Engineer: This site on a putative tail protein from a viral metagenome mixes aromatic and aliphatic side chains with polar amides and an arginine. A binder has to cover the greasy parts without burying polar groups that have no partner.

The target sequence is: MNFSKYINLLYKNLGRDFNGVDCFGLLYLIFREERNIVLPDYTELKYSKEWYKHQENHIINNINDSWIRVSKPYKTYDAIIFYNFGRVSSFIANHIGMYIGDNKFIHIMENTTSRVNNLDSYWVSKLYGTIRYKEVS

The starting nanobody is: QVQLVESGGGLVQAGGSLRLSCAASGFTFDFYAMAWYRQAPGKEREWVAAIAPWEGIAKYADSVKGRFTISRDNAKNTVYLQMNSLKPEDTAVYYCYVTKSGEYWGQGTQVTVSA

Computed backbone of the complex, before any changes:
Amino acid sequence: MNFSKYINLLYKNLGRDFNGVDCFGLLYLIFREERNIVLPDYTELKYSKEWYKHQENHIINNINDSWIRVSKPYKTYDAIIFYNFGRVSSFIANHIGMYIGDNKFIHIMENTTSRVNNLDSYWVSKLYGTIRYKEVS
Amino acid sequence: QVQLVESGGGLVQAGGSLRLSCAASGFTFDFYAMAWYRQAPGKEREWVAAIAPWEGIAKYADSVKGRFTISRDNAKNTVYLQMNSLKPEDTAVYYCYVTKSGEYWGQGTQVTVSA
């Protein structure tokens, strides 16, 4: 599986296509393009770029029964959820990426383009949890 | 509605140990990170420790590293704070905390460490 076409995409709040994605939008795009699965798009929530600073736990609050919680070993397409410590309001799960194998994940951060990182000690230290999409309804 | 109820506080000699518990209800406990804060008399509330829901990654304030251990039991909807090698400066009201659609706090439990 080659994820190269999903690298260097532009960040766009509530973006869900190749013209721009936010952190969840990248997962949405990959699932649609590679798996023919249309995830709930959540654009109706109209969340701001900095929703987590307003005590809004949107990622966690919107996990539904289509996802299961998983532990290692991870599989390609697993969603990896992170949180940032260091502020009173920073215990919110505020970032999501996708496992792509070989201890690597693809993700996008505000004001950047999408990229691949190793799940190294830095990223593991921010790990909130990992979820896997159920393929059968 | 979210409810957090702390217990396990008390009076202990310096160098002693206590284990705090926080019983949680009104939300899907095992999806949310849980934290402990404390507030000493005349001071602002400060973060002590936090624990991720199912990967179990824990983080600690520098002042308690190596002495305190946060843990959780998702079957009992309970988060714990094991406090060892207690010092008088650990004296505070300890609060359980979660962020969901806002900040939620317990009523707190008093920990008093005498010299």

Analyst: All the structures and binding effects here are computed predictions, with no experimental measurement behind them. Each round changes the current lead, the best binder so far, and is judged against it.

Engineer: In CDR1, A33 rests against target Y128 and hydrogen-bonds to it through its backbone. In CDR3, G102 pairs backbones with target Q55. In what direction, if any, would A33P with G102S move binding?

Analyst: Downward, by prediction. No reliable bound structure emerges. Proline lacks a backbone NH and serine allows fewer conformations than glycine, so either could disturb those bonds.

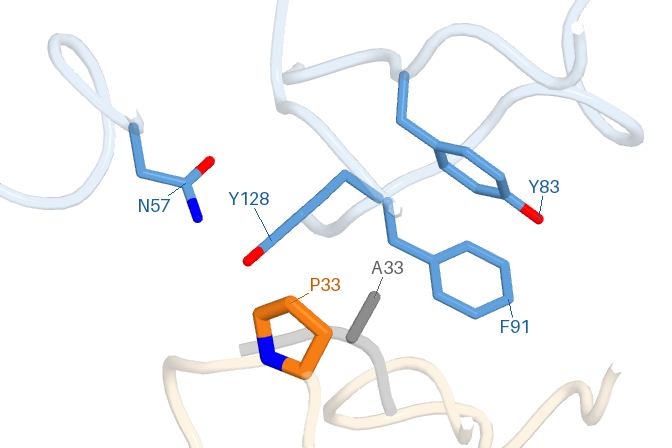
A33P near target N57, Y83, F91 and Y128, with the old side chain gray, the new one orange and target residues blue. Dashes in these pictures mark polar contacts in a single prediction; only those that persist from model to model count as bonds in the text.

Engineer: Y32 in CDR1 lies against target I60 and hydrogen-bonds to target N61. What's the verdict on Y32H?

Analyst: Unfavourable, with weaker predicted binding. The binder's placement becomes uncertain. Histidine is shorter and more polar, and may be unable to serve both helix residues.

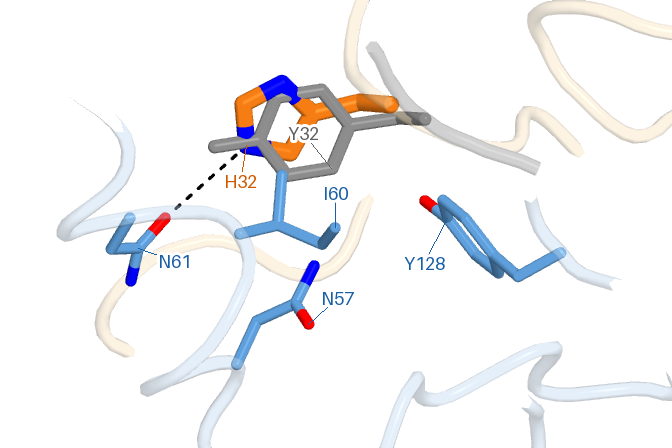
Y32H beside target N57, I60, N61 and Y128.

Engineer: W54 in CDR2 covers target strand residues R69, Y128, G129 and I131. Would W54Y be a step backward, paired with G102P at the backbone link to target Q55?

Analyst: Yes, predicted binding worsens. There is no dependable pose to inspect. Tyrosine offers less surface and proline restricts the backbone, but their effects can't be separated.

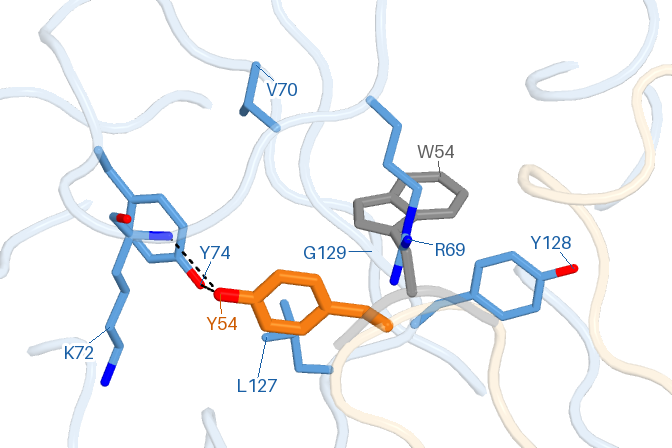
W54Y among target R69, V70, Y128 and G129.

Engineer: F31 in CDR1 contacts target I63 and R69, and its backbone bonds to target Y128. Y97 in CDR3 grazes target Q55. Is the F31G and Y97F variant worth pursuing for binding?

Analyst: No, it is predicted to bind far worse, and it finds no convincing pose. Losing the whole side chain at 31 seems costlier than losing a hydroxyl at 97, though neither change is isolated.

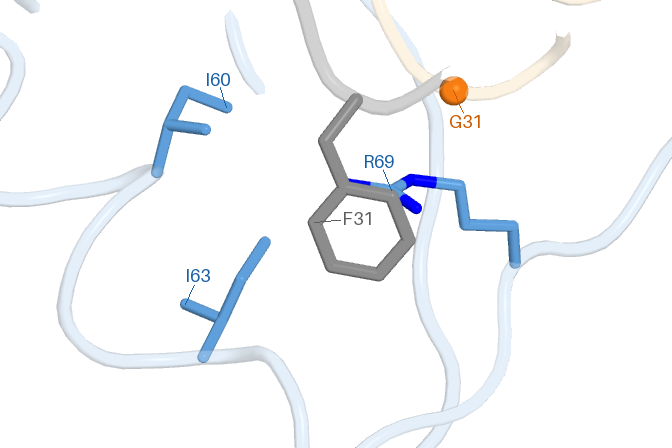
F31G near target I60, I63 and R69.

Engineer: In CDR3, T99 touches target Q55 and I92. Its backbone bonds to target N57, and that of K100 bonds to target N57 and N61. Evaluate T99G with K100R: better binder, worse binder, or equivalent?

Analyst: A worse binder, as modelled, with no trustworthy contacts to read. Glycine may give up packing and loosen a stretch that supplies several hydrogen bonds, but this pair can't establish that.

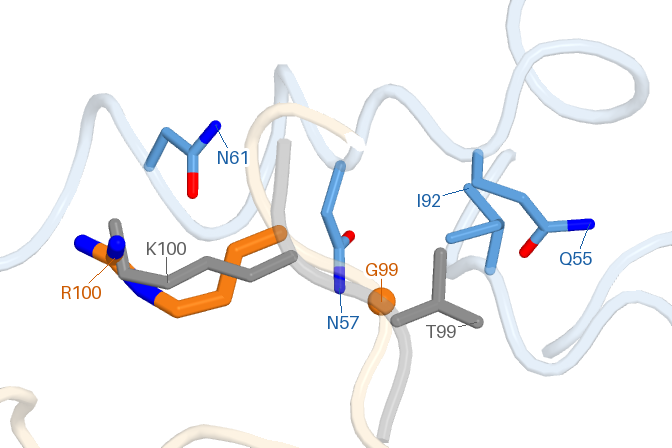
T99G and K100R with target Q55, N57, N61 and I92.

Engineer: D30 in CDR1 packs against target R69 in a salt bridge, and Y97 skims target Q55. Give a verdict on D30E with Y97Q: tighter, looser, or same binding?

Analyst: About the same, by prediction. E30 only brushes target R69 and Q97 brushes target S90, while binder I57 gains contact with target L127. The salt bridge may be worth little, or the new contact may compensate.

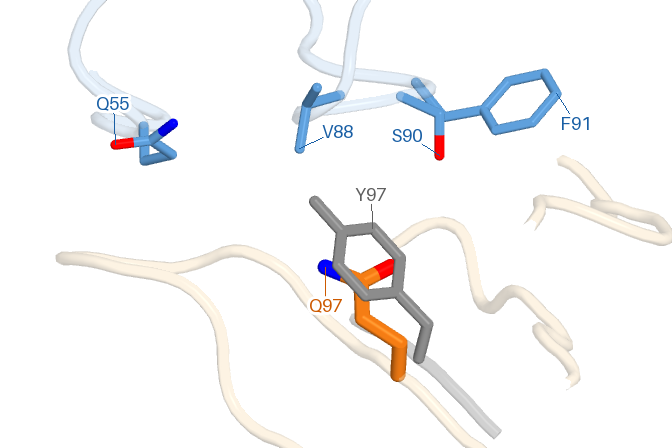
Y97Q near target Q55, V88, S90 and F91.

Engineer: A50 in CDR2 touches F91 in a target loop. In what direction, if any, would A50I move binding?

Analyst: No real direction; predicted binding stays put. I50 meets the same ring, so the extra bulk seems to fit without helping. The starting design remains the current lead.

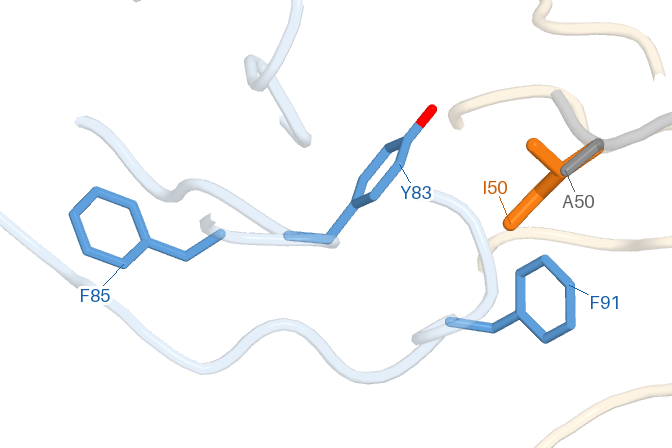
A50I beside target Y83, F85 and F91.

Engineer: F31 sits against target I63 and R69, while A52 in CDR2 hardly reaches target Y83, L127 and Y128. What's the verdict on F31L with A52L?

Analyst: Favourable: predicted binding improves, and both changes enter the current lead. L31 keeps its contact with target R69 and its backbone bond to target Y128, but drops target I63. L52 now presses against target Y83 and Y128. Filling that space plausibly helps, though the credit belongs to the pair.

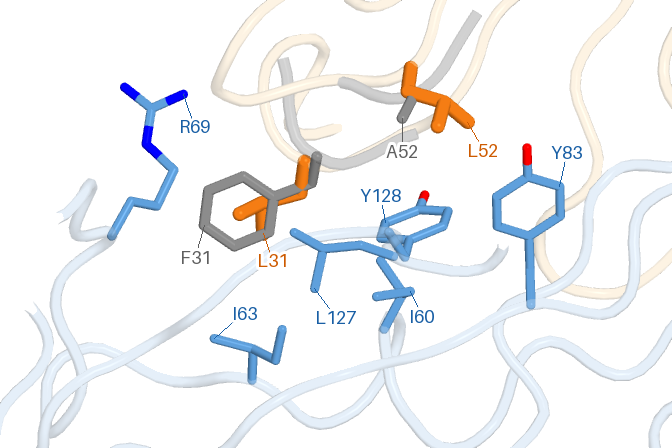
F31L and A52L with target I63, R69, Y83, L127 and Y128.

Engineer: Y32 engages target I60 and N61, and G102 bonds to the backbone of target Q55. Would Y32R with G102F be a step backward?

Analyst: Yes, modelled binding worsens. R32 keeps both contacts, but F102 finds no stable partner. L52 also loses target Y128, and T99 loses its bond to target N57. Bulk at 102 may displace CDR3, although arginine could contribute.

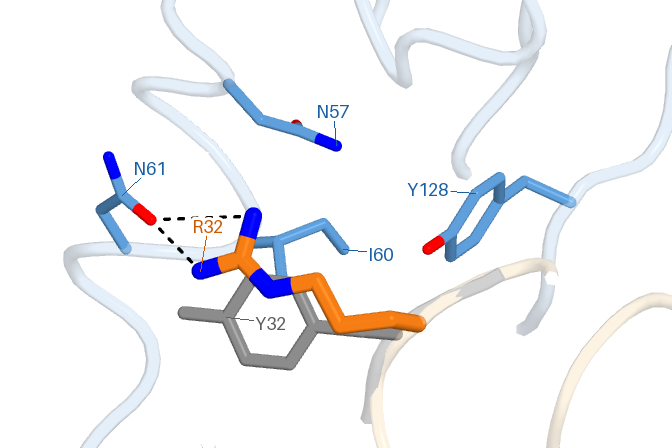
Y32R beside target N57, I60, N61 and Y128.

Engineer: Y32 hydrogen-bonds to target N61 while leaning on target I60. Is the Y32W variant worth pursuing for binding?

Analyst: No, it is expected to bind worse. W32 contacts target N57, I60 and N61, but the hydrogen bond is gone. L52 loses target Y128 and T99 loses target Q55, suggesting that the larger ring disturbs the wider fit.

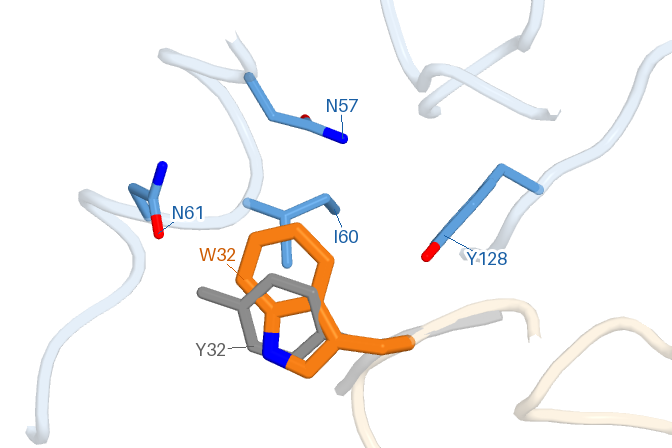
Y32W beside target N57, I60, N61 and Y128.

Engineer: L52 rests on target Y83 and Y128. Evaluate L52F: better binder, worse binder, or equivalent?

Analyst: Roughly equivalent in the prediction, so leucine stays. F52 meets the same tyrosines, and binder A35 and Y37 gain contact with target F91. The contacts don't explain why that brings no benefit.

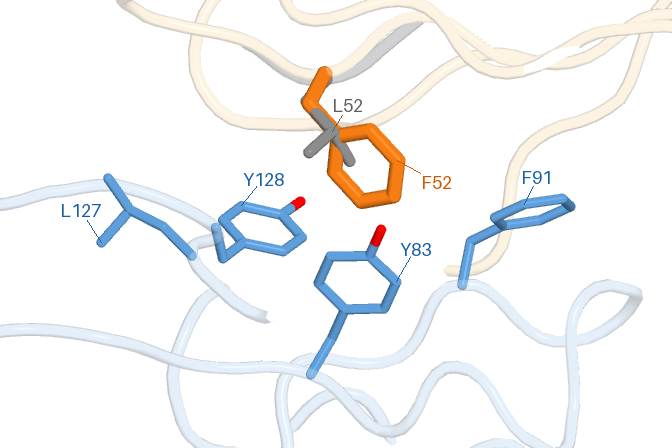
L52F among target Y83, F91, L127 and Y128.

Engineer: In the current lead, D30 holds target R69 by packing, a salt bridge and a backbone hydrogen bond. T99 contacts target Q55, N57 and I92. Your verdict on D30F with T99S: tighter, looser, or the same?

Analyst: Much the same, as computed, and neither is kept. F30 simply lies against target R69. S99 retains target N57 and I92, and trades packing on target Q55 for a bond to its backbone. W54 gains target T130, so gains and losses may cancel.

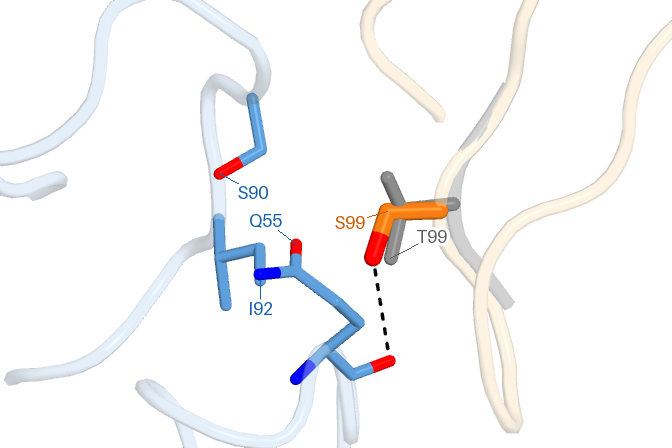
T99S near target Q55, S90 and I92.

Engineer: P53 in CDR2 leans on target Y128, and T99 on target Q55 and I92. Which way, if any, would P53K with T99K move binding?

Analyst: Sharply downward, by prediction. No credible bound arrangement appears. Long, charged lysines probably suit these packing positions poorly, and losing proline may loosen CDR2. Either change could be responsible.

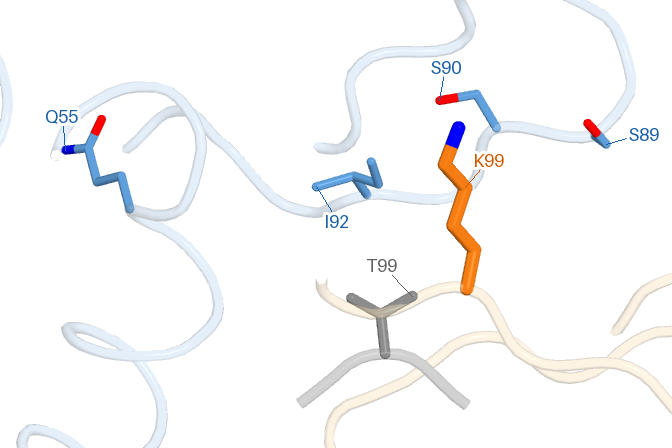
T99K near target Q55, S89, S90 and I92.

Engineer: L52 contacts target Y83 and Y128, and G102 pairs backbones with target Q55. What's the verdict on L52F with G102E?

Analyst: Unfavourable, with weaker modelled binding. F52 adds target F91, and contacts appear elsewhere, but E102 loses the backbone bond and T99 slips off target Q55. Since L52F alone is neutral, G102E is the likely cause, perhaps because this loop needs glycine's flexibility.

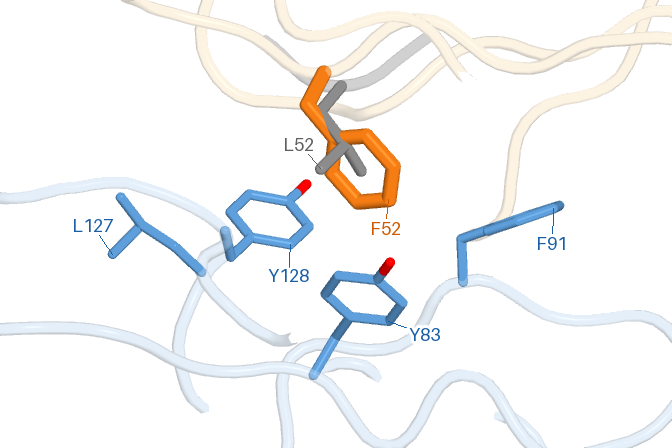
L52F with target Y83, F91, L127 and Y128.

Engineer: S101 in CDR3 makes only glancing contact with target Q55 and N61. Would S101G be a step backward?

Analyst: Yes, predicted binding worsens. G101 still touches the target only lightly, but K100 loses its backbone bonds to target N57 and N61, and T99 loses target Q55. Serine may help hold its neighbours in position.

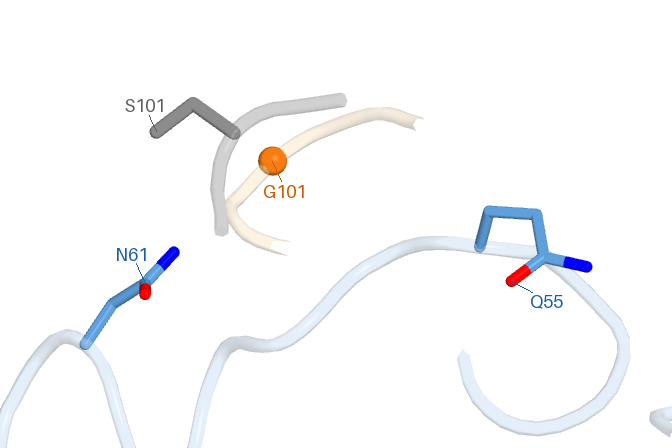
S101G beside target Q55 and N61.

Engineer: K59 in CDR2 lies against target F85 in the current lead. Is the K59F variant worth pursuing for binding?

Analyst: Yes, it is predicted to bind better and becomes the current lead. F59 settles against target F91, where a ring plausibly fits better than a charged chain. W54 gains target T130, although hydrogen bonds from D30's backbone to target R69 and from Y37 to target S89 disappear.

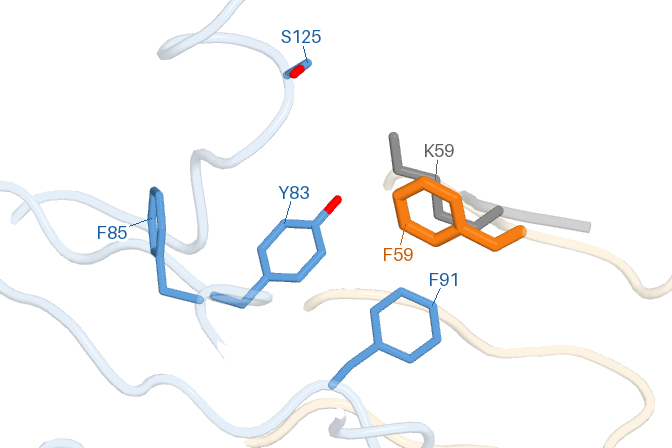
K59F near target Y83, F85, F91 and S125.

Engineer: D30 still packs and forms a salt bridge with target R69, and K100's backbone bonds to target N57 and N61. Evaluate D30L with K100R: better, worse, or equivalent?

Analyst: A better binder, as modelled, so both are carried forward. L30 lies against target R69 and regains the backbone bond. R100 keeps both of its bonds, and S101 adds one to target N61. Packing and hydrogen bonds may outweigh the lost charge pair, but neither change earns sole credit.

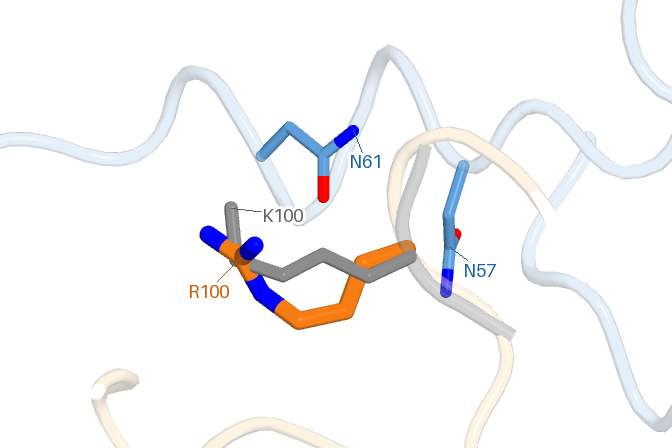
K100R beside target N57 and N61.

Engineer: L30 contacts and hydrogen-bonds to target R69, and F59 rests on target F91. Give a verdict on L30D with F59K: tighter, looser, or the same?

Analyst: Looser, by prediction. D30 recovers the salt bridge but loses the packing and backbone bond. K59 still reaches target F91, while W54 loses target T130 and a bond to the backbone of target V70. The hydrophobic pair seems to seat the binder better than the charged pair.

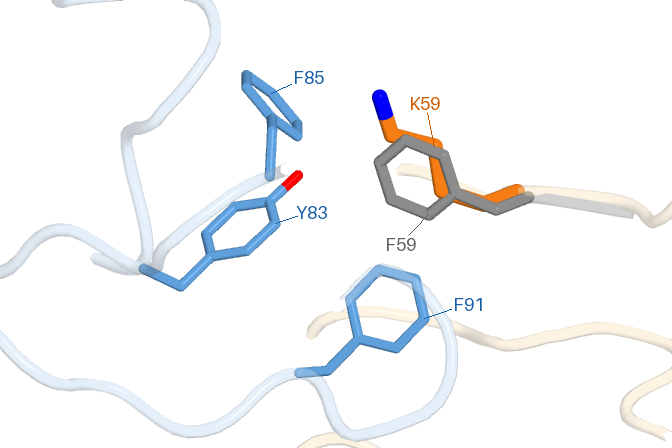
F59K near target Y83, F85 and F91.

Engineer: Which design comes out best overall?

Analyst: The one carrying D30L, F31L, A52L, K59F and K100R. It is predicted to bind far better than the start, with moderate confidence in its modelled interface.

Its sequence is: QVQLVESGGGLVQAGGSLRLSCAASGFTFLLYAMAWYRQAPGKEREWVAAILPWEGIAFYADSVKGRFTISRDNAKNTVYLQMNSLKPEDTAVYYCYVTRSGEYWGQGTQVTVSA

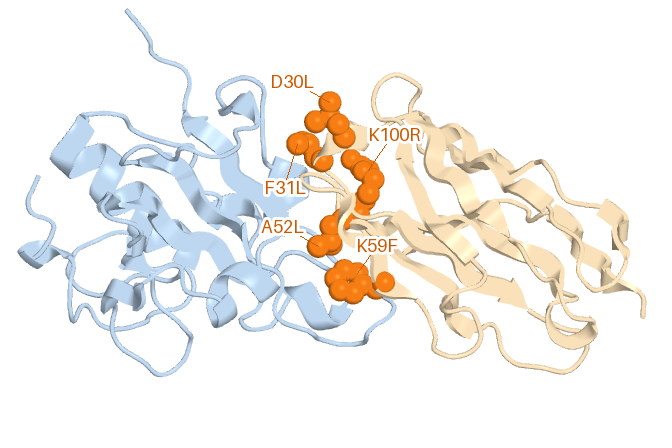
The whole final complex, with the target pale blue, the binder pale orange and side chains that differ from the start as orange spheres.

Engineer: What does this target want from a binder?

Analyst: The predictions favor hydrophobic cover for target Y83, F91 and Y128, supplied by binder W47, A50, L52, P53 and F59, with A33 bonding to target Y128 and W54 spanning the strands. They favor leucines at binder 30 and 31 against target R69, where a salt bridge appears dispensable. Of the retained changes, only K59F is supported on its own. Isoleucine at 50, or phenylalanine in place of leucine at 52, adds no clear benefit.

On the polar side, they favor tyrosine at binder 32 for target I60 and N61, and a CDR3 whose backbone bonds to target Q55, N57 and N61. That points to threonine or serine at 99, arginine or lysine at 100, serine at 101 and glycine at 102. They disfavor histidine or tryptophan at 32 and glycine at 101. Less firmly, since the changes come in pairs, they argue against replacing G102 or W54, and against glycine at 31 or 99, proline at 33, and lysine at 53 or 99.